# Editing a minibinder against a DUF4262 domain-containing protein

The target is a DUF4262 domain-containing protein from Methylobacteriaceae: MADRLRREHDNAQRPIGIRSFENEDGRWAHTVGLIDHGMPELMVTGLDRDTGVAVLRKATQDIIDRSGAVDGDVSDRIADRSVMFRALPLERAGRYAMEAANRAPSQFHALQVVWPDGEGHFPWMPGCDPDVARAQAVIADLDPPSAGYAPRPF

The starting binder is: MEFVELNLPDGSIYFFPKSSGLREDELEVVRNILTEREDLEDFEDLLRVVRRLERELRNEFGVSRDVARKIIDFLEDNREEFEVYFDVYRR

The two are predicted to dock like this:
């Protein structure tokens, strides 16, 4: 009992970091430490460093305020247009967020913050700007939300 | 829960819980040291600088003995995070 309460207190003291990368594999950013607070790590791709970090800064605050997020969740608190949180394959996410995966290997999981084109199309939707879709396929292809996990507006 | 930000010279950000004991202006001292002392190679170098600031009556970062002590304690409490910064990102 006491040891569990101490561990929970120690995790509550741990910081959350945002890291940004730009190299031959692309441009992306990820959080590290949200797992310590019982939430998935967040990732974004295809944005310049300052924009990507700013998006994750707002997304981090949003997910803290709502106590987490799951694949298919939508938020209008992060950018001018609504964004969608999308689950990433574990191996792919771990490759791009190695610090976060190494920190909590048994609990690590991640959501990509996905933004739509100027017409409101997400990368998996017909008619999405190909540059917007390509920018967000750095870690993994973004398939449509599955029938088994989220509402069916698409 | 409320957090305060530390923006690091490599462009990364840390969010520290407000319960961690430092205000934004105190965290800014840490940022200023890391920005001005590009010669620091590891966490122990950073700790050495702040320990010297604690001993000095007046110092180049304008911090009191009490604030320097708070920063020392904060750095020790967050050693792992700063070691990663020096080992992986500052390089």
């Amino acid at each position: 009992m006491a040891d569990r309460l101490r561990r929970e207190h120690d995790n509550a003291q741990r910081p959350i970091g945002i890291r940004s990368f730009e190299n031959e594999d692309g441009r992306w950013a990820h959080t590290v430490g949200l797992i310590d607070h019982g939430m998935p790590e967040l990732m974004v791709t295809g944005l310049d460093r300052d924009t990507g970090v700013a998006v994750l800064r707002k997304a981090t605050q949003d997910i803290i305020d709502r106590s987490g997020a799951v694949d298919g969740d939508v938020s209008d608190r992060i950018a001018d247009r609504s964004v969608m949180f999308r689950a990433l394959p574990l191996e792919r996410a771990g490759r791009y967020a190695m610090e976060a995966a190494n920190r909590a290997p048994s609990q690590f999981h991640a959501l990509q913050v996905v933004w739509p084109d100027g017409e409101g199309h997400f990368p998996w939707m017909p008619g999405c700007d190909p540059d917007v879709a390509r920018a967000q396929a750095v870690i993994a292809d973004l398939d449509p939300p599955s029938a088994g996990y989220a509402p069916r507006p698409f | 829960m409320e957090f305060v930000e530390l923006n690091l010279p490599d462009g990364s950000i840390y969010f520290f819980p407000k319960s961690s004991g430092l205000r934004e202006d105190e965290l800014e001292v840490v940022r200023n040291i890391l920005t001005e002392r590009e010669d620091l190679e590891d966490f122990e170098d950073l700790l050495r600088v702040v320990r010297r600031l604690e001993r000095e009556l007046r110092n180049e970062f304008g911090v009191s003995r009490d604030v320097a002590r708070k920063i020392i304690d904060f750095l020790e409490d967050n050693r792992e995070e700063f070691e990663v910064y020096f080992d992986v990102y500052r390089r």

All structures and outcomes here are computed predictions, and none is a measurement.

## F3L + Y14N

Problem: What happens with F3L + Y14N, which replace aromatic rings on the binder's first and second strands?

Solution: Computed binding is about unchanged, so the starting design remains the baseline. Binder F3 lies against target I16 and I64, whereas L3 only grazes I64. Binder N14 keeps the tyrosine's hydrogen bond to target R19 but loses its packing against P15, G17 and R19. The contacts do not explain why these losses cost so little.

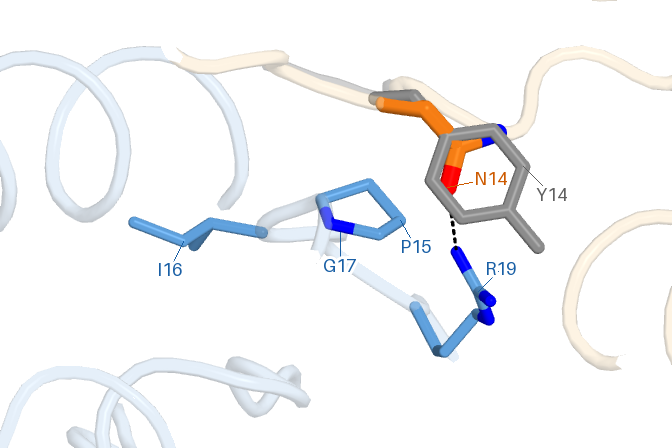
Y14N is shown beside target P15, I16, G17 and R19, with the old side chain gray, the new one orange and target residues blue. Each close-up shows one of several predicted models, with close polar atoms joined by dashes; the text counts only contacts that most of the models share.

## F15M

Problem: How does F15M, on the binder's second strand, affect the complex?

Solution: Computed binding goes up sharply, and this mutant becomes the baseline. The backbone hydrogen bond with target I16 stays, while side-chain packing shifts from target I16, I18 and R57 to R57 and T60. Binder M1 and F3 also gain contact with target Q61, and binder S20 with target Q13. Flexible methionine may fit between the target's strand and helix more easily than a rigid ring.

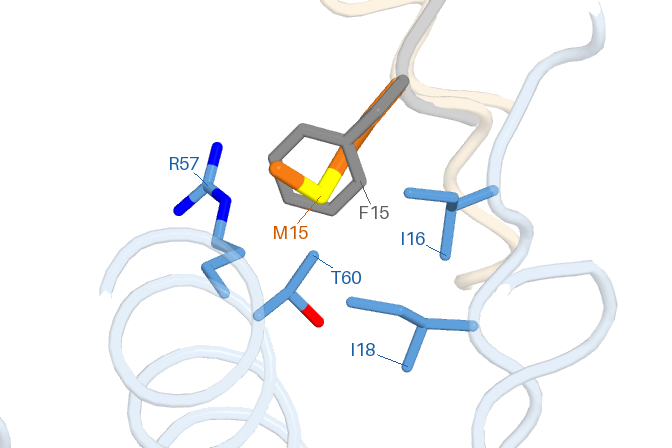
F15M is shown with target I16, I18, R57 and T60.

## P17L

Problem: What does P17L do, farther along the same binder strand?

Solution: It is predicted to destabilize the complex strongly and is dropped. The proline rests against target Q13, but leucine meets A12 instead, and the backbone of binder S20 loses its hydrogen bond to target Q13. Proline's restricted backbone may help position the following loop.

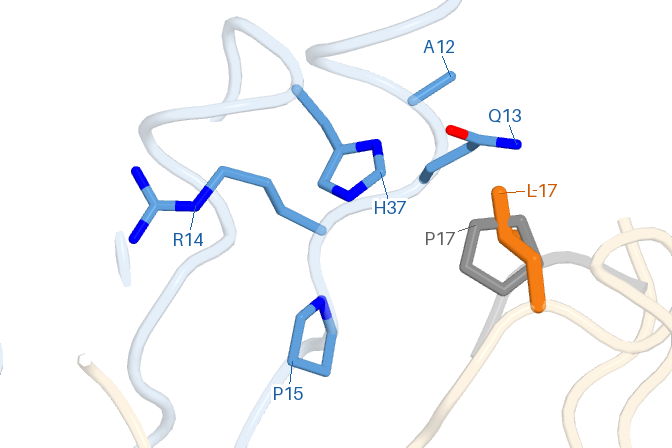
P17L appears among target A12, Q13, R14, P15 and H37.

## M15T

Problem: How does the binder fare with M15T, which puts a small polar residue on its second strand?

Solution: Computed binding goes down steeply, so methionine stays. Threonine keeps the backbone pairing with target I16 and adds a hydrogen bond to that residue's backbone, but no longer packs against target R57 or T60. The added bond apparently cannot replace a longer nonpolar side chain.

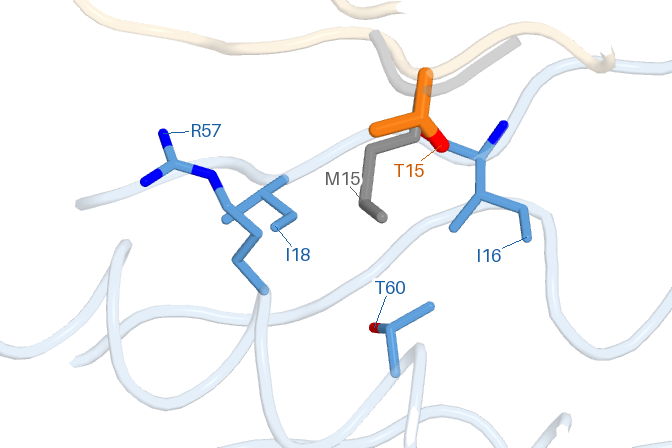
M15T is shown with target I16, I18, R57 and T60.

## M15I

Problem: What about M15I, a branched hydrophobic residue at the same binder position?

Solution: The edit is predicted to destabilize the complex greatly, and the baseline stands. Like methionine, isoleucine pairs with target I16 and touches R57 and T60, so the contacts do not explain the drop. Isoleucine and threonine both branch next to the backbone and phenylalanine is bulky, which suggests that methionine's slender shape matters.

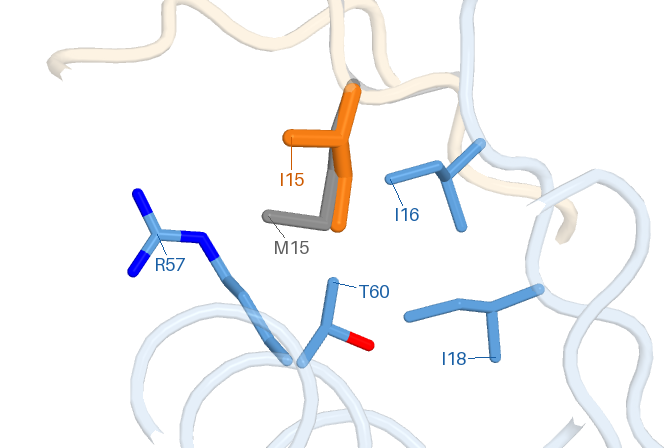
M15I is shown with target I16, I18, R57 and T60.

## Y14F + S20Q + I71L

Problem: What follows from Y14F + S20Q + I71L, in the binder's second strand, the next loop and the third helix?

Solution: Computed binding goes up, and all three edits enter the baseline. Without the hydroxyl, binder F14 loses the hydrogen bond to target R19 and only brushes I16, G17 and R19. Binder S20 bonds to target Q13 through its own backbone, whereas the longer Q20 reaches the backbone of Q13 with its side chain. Binder position 71 makes no lasting target contact in either form. Elsewhere, binder F3 gains packing against target I64, and binder P17 against target R14. No single edit can be credited.

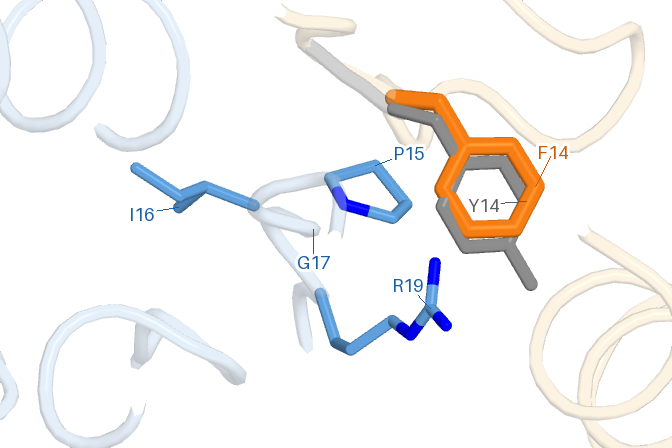
Y14F is drawn beside target P15, I16, G17 and R19.

## L27F + V30I

Problem: What is the effect of L27F + V30I, both in the binder's first helix?

Solution: Computed binding goes down a long way, and the pair is discarded. Neither position holds a contact with the target before or after, so the interface offers no clear explanation. Both side chains grow, which might disturb the binder's own packing.

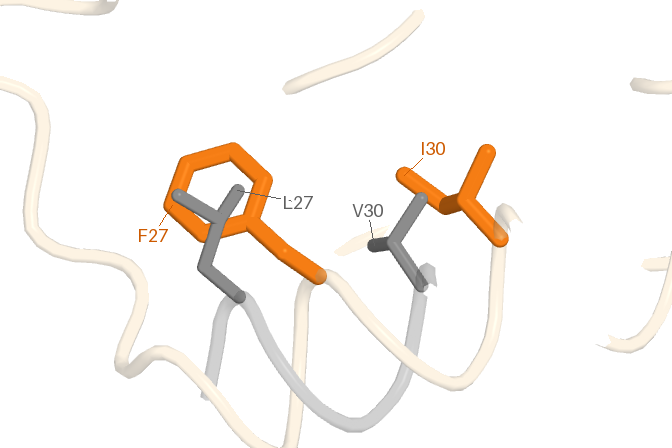
L27F + V30I is shown with no target residue close enough to draw.

## G11R + P17L

Problem: How does the complex respond to G11R + P17L, at opposite ends of the binder's second strand?

Solution: The pair is predicted to destabilize it severely, leaving the baseline as it is. Binder G11 lightly touches target R49 and V53, and binder P17 sits against target Q13 and R14. The mutant cannot be placed reliably, so its contacts are unknown. P17L fares poorly alone and may suffice to explain the result.

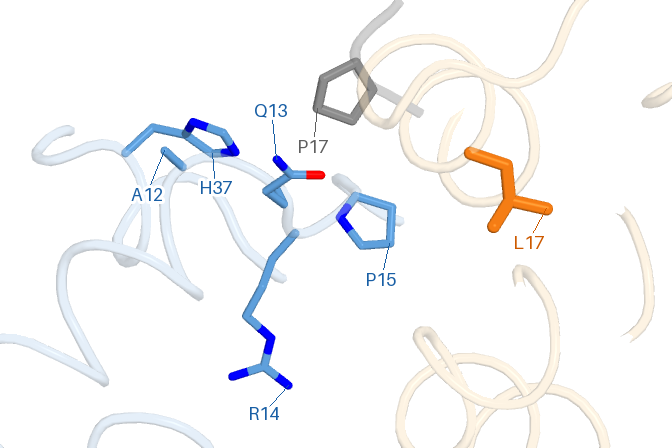
P17L, with the mutant laid onto the baseline's pose, is shown near target A12, Q13, R14, P15 and H37.

## F86L

Problem: What does F86L do in the binder's third helix?

Solution: Computed binding hardly moves, and the baseline keeps F86. Neither side chain engages the target steadily, and leucine presumably preserves enough hydrophobic character for this position.

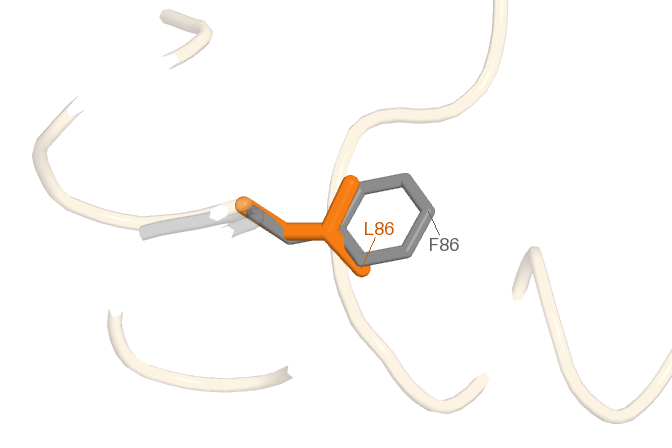
F86L is shown with no target residue near enough to include.

## N7H + R23S + Y85F

Problem: What comes of N7H + R23S + Y85F, in the binder's first strand, a loop and the third helix?

Solution: This mutant is predicted to destabilize the complex and is set aside. None of these positions has a persistent target contact before or after. The cause may lie within the binder's fold, and it cannot be assigned to one edit.

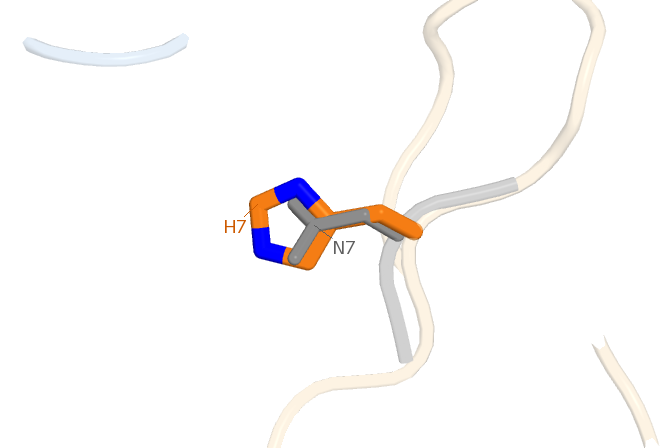
N7H is shown with no target residue within drawing range.

## L8A + Y89L

Problem: What happens when L8A + Y89L shrink side chains in the binder's first strand and third helix?

Solution: The pair is predicted to stabilize the complex and joins the baseline. Binder Y89 lies against target R19, F21 and E99 and hydrogen-bonds to E99, while L89 keeps none of this. Binder position 8 has no steady target contact either way. Binder E80 and E81 also lose their salt bridges to target R14.

On the second strand, however, binder I13 gains packing against target I18 and a backbone hydrogen bond to R19, and binder M15 trades packing on target T60 for I16. A closer strand fit may outweigh the losses, though either edit could be responsible.

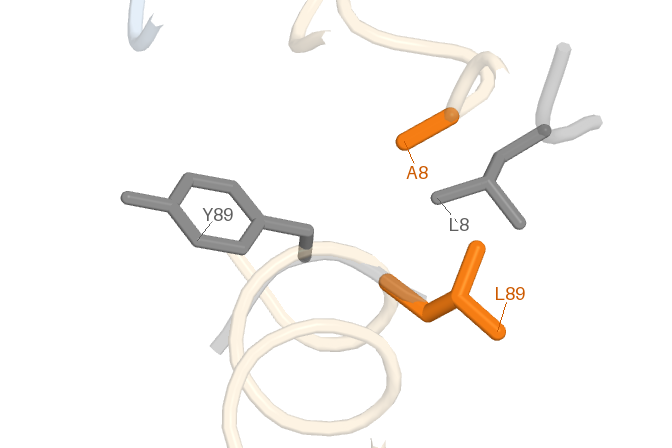
L8A + Y89L is shown with the old binder laid onto the new pose and no target residue close enough to draw.

## D10Y + F14T + N78Q

Problem: How does the binder fare with D10Y + F14T + N78Q, in the loop between its strands, the second strand and the third helix?

Solution: Computed binding goes down sharply, and the edits are not kept. In the baseline, the backbone of binder D10 hydrogen-bonds to target R49, binder F14 leans on target R19, and binder N78 skims target P15. The mutant has no dependable placement. Losing the ring at binder position 14 may contribute, but the mutant containing Y14N tolerates that loss, so the cause remains open.

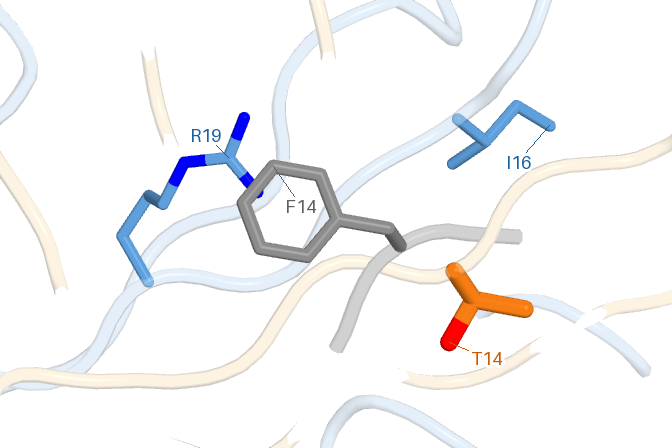
F14T, with the mutant overlaid on the baseline's pose, appears beside target I16 and R19.

## E5D + P9Q + Q20N

Problem: What results from E5D + P9Q + Q20N, in the binder's first strand and two loops?

Solution: Together they are predicted to destabilize the complex strongly, so the baseline holds. Binder D5 retains the glutamate's packing and salt bridge with target R57, while binder Q9 loses the proline's faint contact with target R49. Binder N20 bonds to target Q13 through its backbone, giving up the glutamine's side-chain bond and packing. Binder I13 also loses its hydrogen bond to target R19. Shorter reach or a looser loop could each play a part.

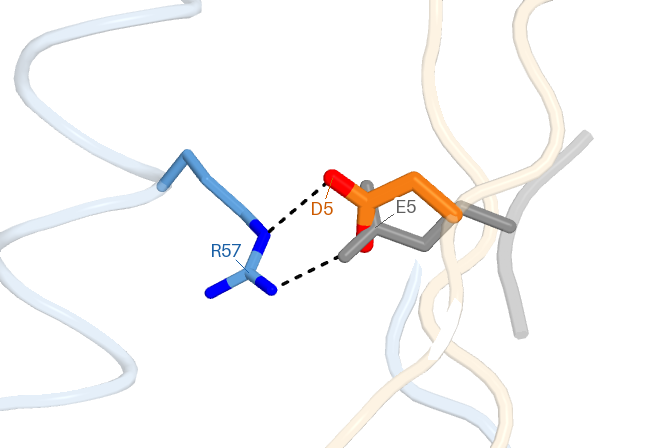
E5D is shown with target R57.

## M1D + I13S

Problem: What do M1D + I13S do at the binder's N-terminus and second strand?

Solution: Computed binding goes down markedly, and neither edit is carried forward. Binder M1 packs against target H37 and makes a backbone hydrogen bond to Q61, whereas D1 scarcely reaches Q61. Binder S13 keeps the isoleucine's contacts with target I18 and R19 but loses V53. Lost nonpolar packing at either site is a plausible cause.

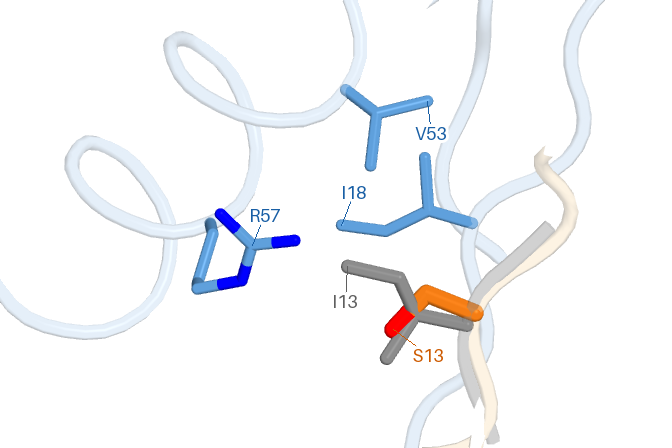
I13S is drawn with target I18, V53 and R57.

## F3W + M15L + E81L

Problem: What is the effect of F3W + M15L + E81L, across the binder's two strands and third helix?

Solution: The combination is predicted to destabilize the complex greatly and is dropped. In the baseline, binder F3 covers target I16 and I64, and binder M15 meets target I16, I18 and R57. Binder E81 touches target P15 and forms a salt bridge with R103, which leucine cannot make. The mutant's position on the target is uncertain, so crowding by tryptophan, branching at position 15 and the lost charge are only possibilities.

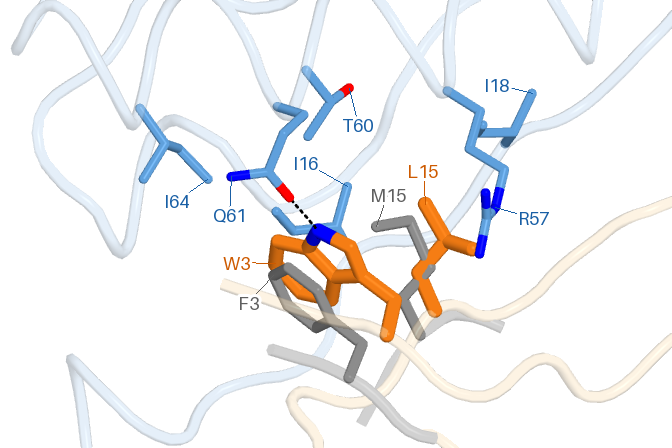
F3W + M15L is shown among target I16, I18, R57, T60, Q61 and I64.

## P17E

Problem: How does P17E, which adds a negative charge to the binder's second strand, affect the complex?

Solution: Computed binding goes down steeply, and proline stays. Its packing against target Q13 and R14 gives way to glancing contacts with A12 and H37. Binder S19 loses its backbone hydrogen bond to target Q13, and binder Q20 its packing there. As with P17L, removing proline seems to unsettle the following loop.

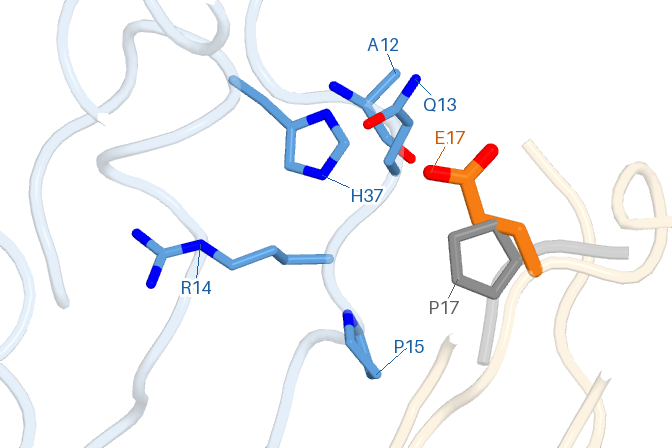
P17E appears among target A12, Q13, R14, P15 and H37.

## L8A + Y14F + F15M + S20Q + I71L + Y89L

The best design overall carries these edits, and its computed binding is far above that of the start: MEFVELNAPDGSIFMFPKSQGLREDELEVVRNILTEREDLEDFEDLLRVVRRLERELRNEFGVSRDVARKLIDFLEDNREEFEVYFDVLRR

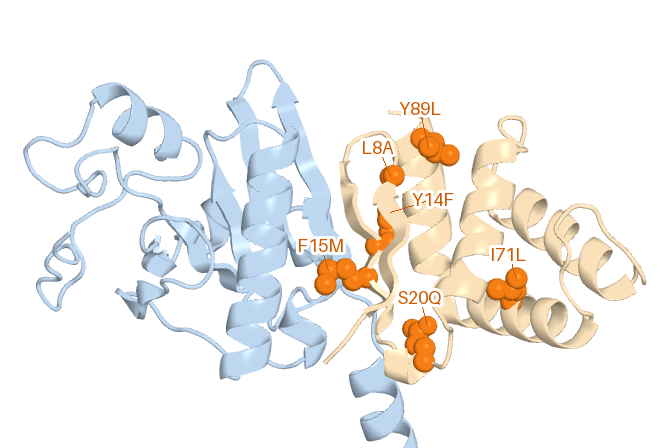
The whole final complex is shown with the target pale blue, the binder pale orange and side chains that differ from the start as orange spheres.

The predictions favor a binder strand whose positions 13 and 15 pair, backbone to backbone, with target I18 and I16. The clearest side-chain preferences are flexible methionine at binder position 15, against target I16, I18 and R57, and proline at binder position 17, against target Q13 and R14.

Other preferences are less certain because they come from combined edits. They include hydrophobic binder residues at position 1 for target H37, at 3 for I16 and I64, at 13 for V53 and at 14 for R19. The favored design also offers glutamine at 20 to target Q13, and glutamates at 5 and 81 to target R57 and R103. It does without tyrosine at 89 or salt bridges to target R14.

The predictions argue against phenylalanine, threonine or isoleucine at binder position 15, leucine or glutamate at 17, and making 1 and 13 polar together. They also disfavor enlarging 27 and 30 together, even though neither makes steady contact with the target.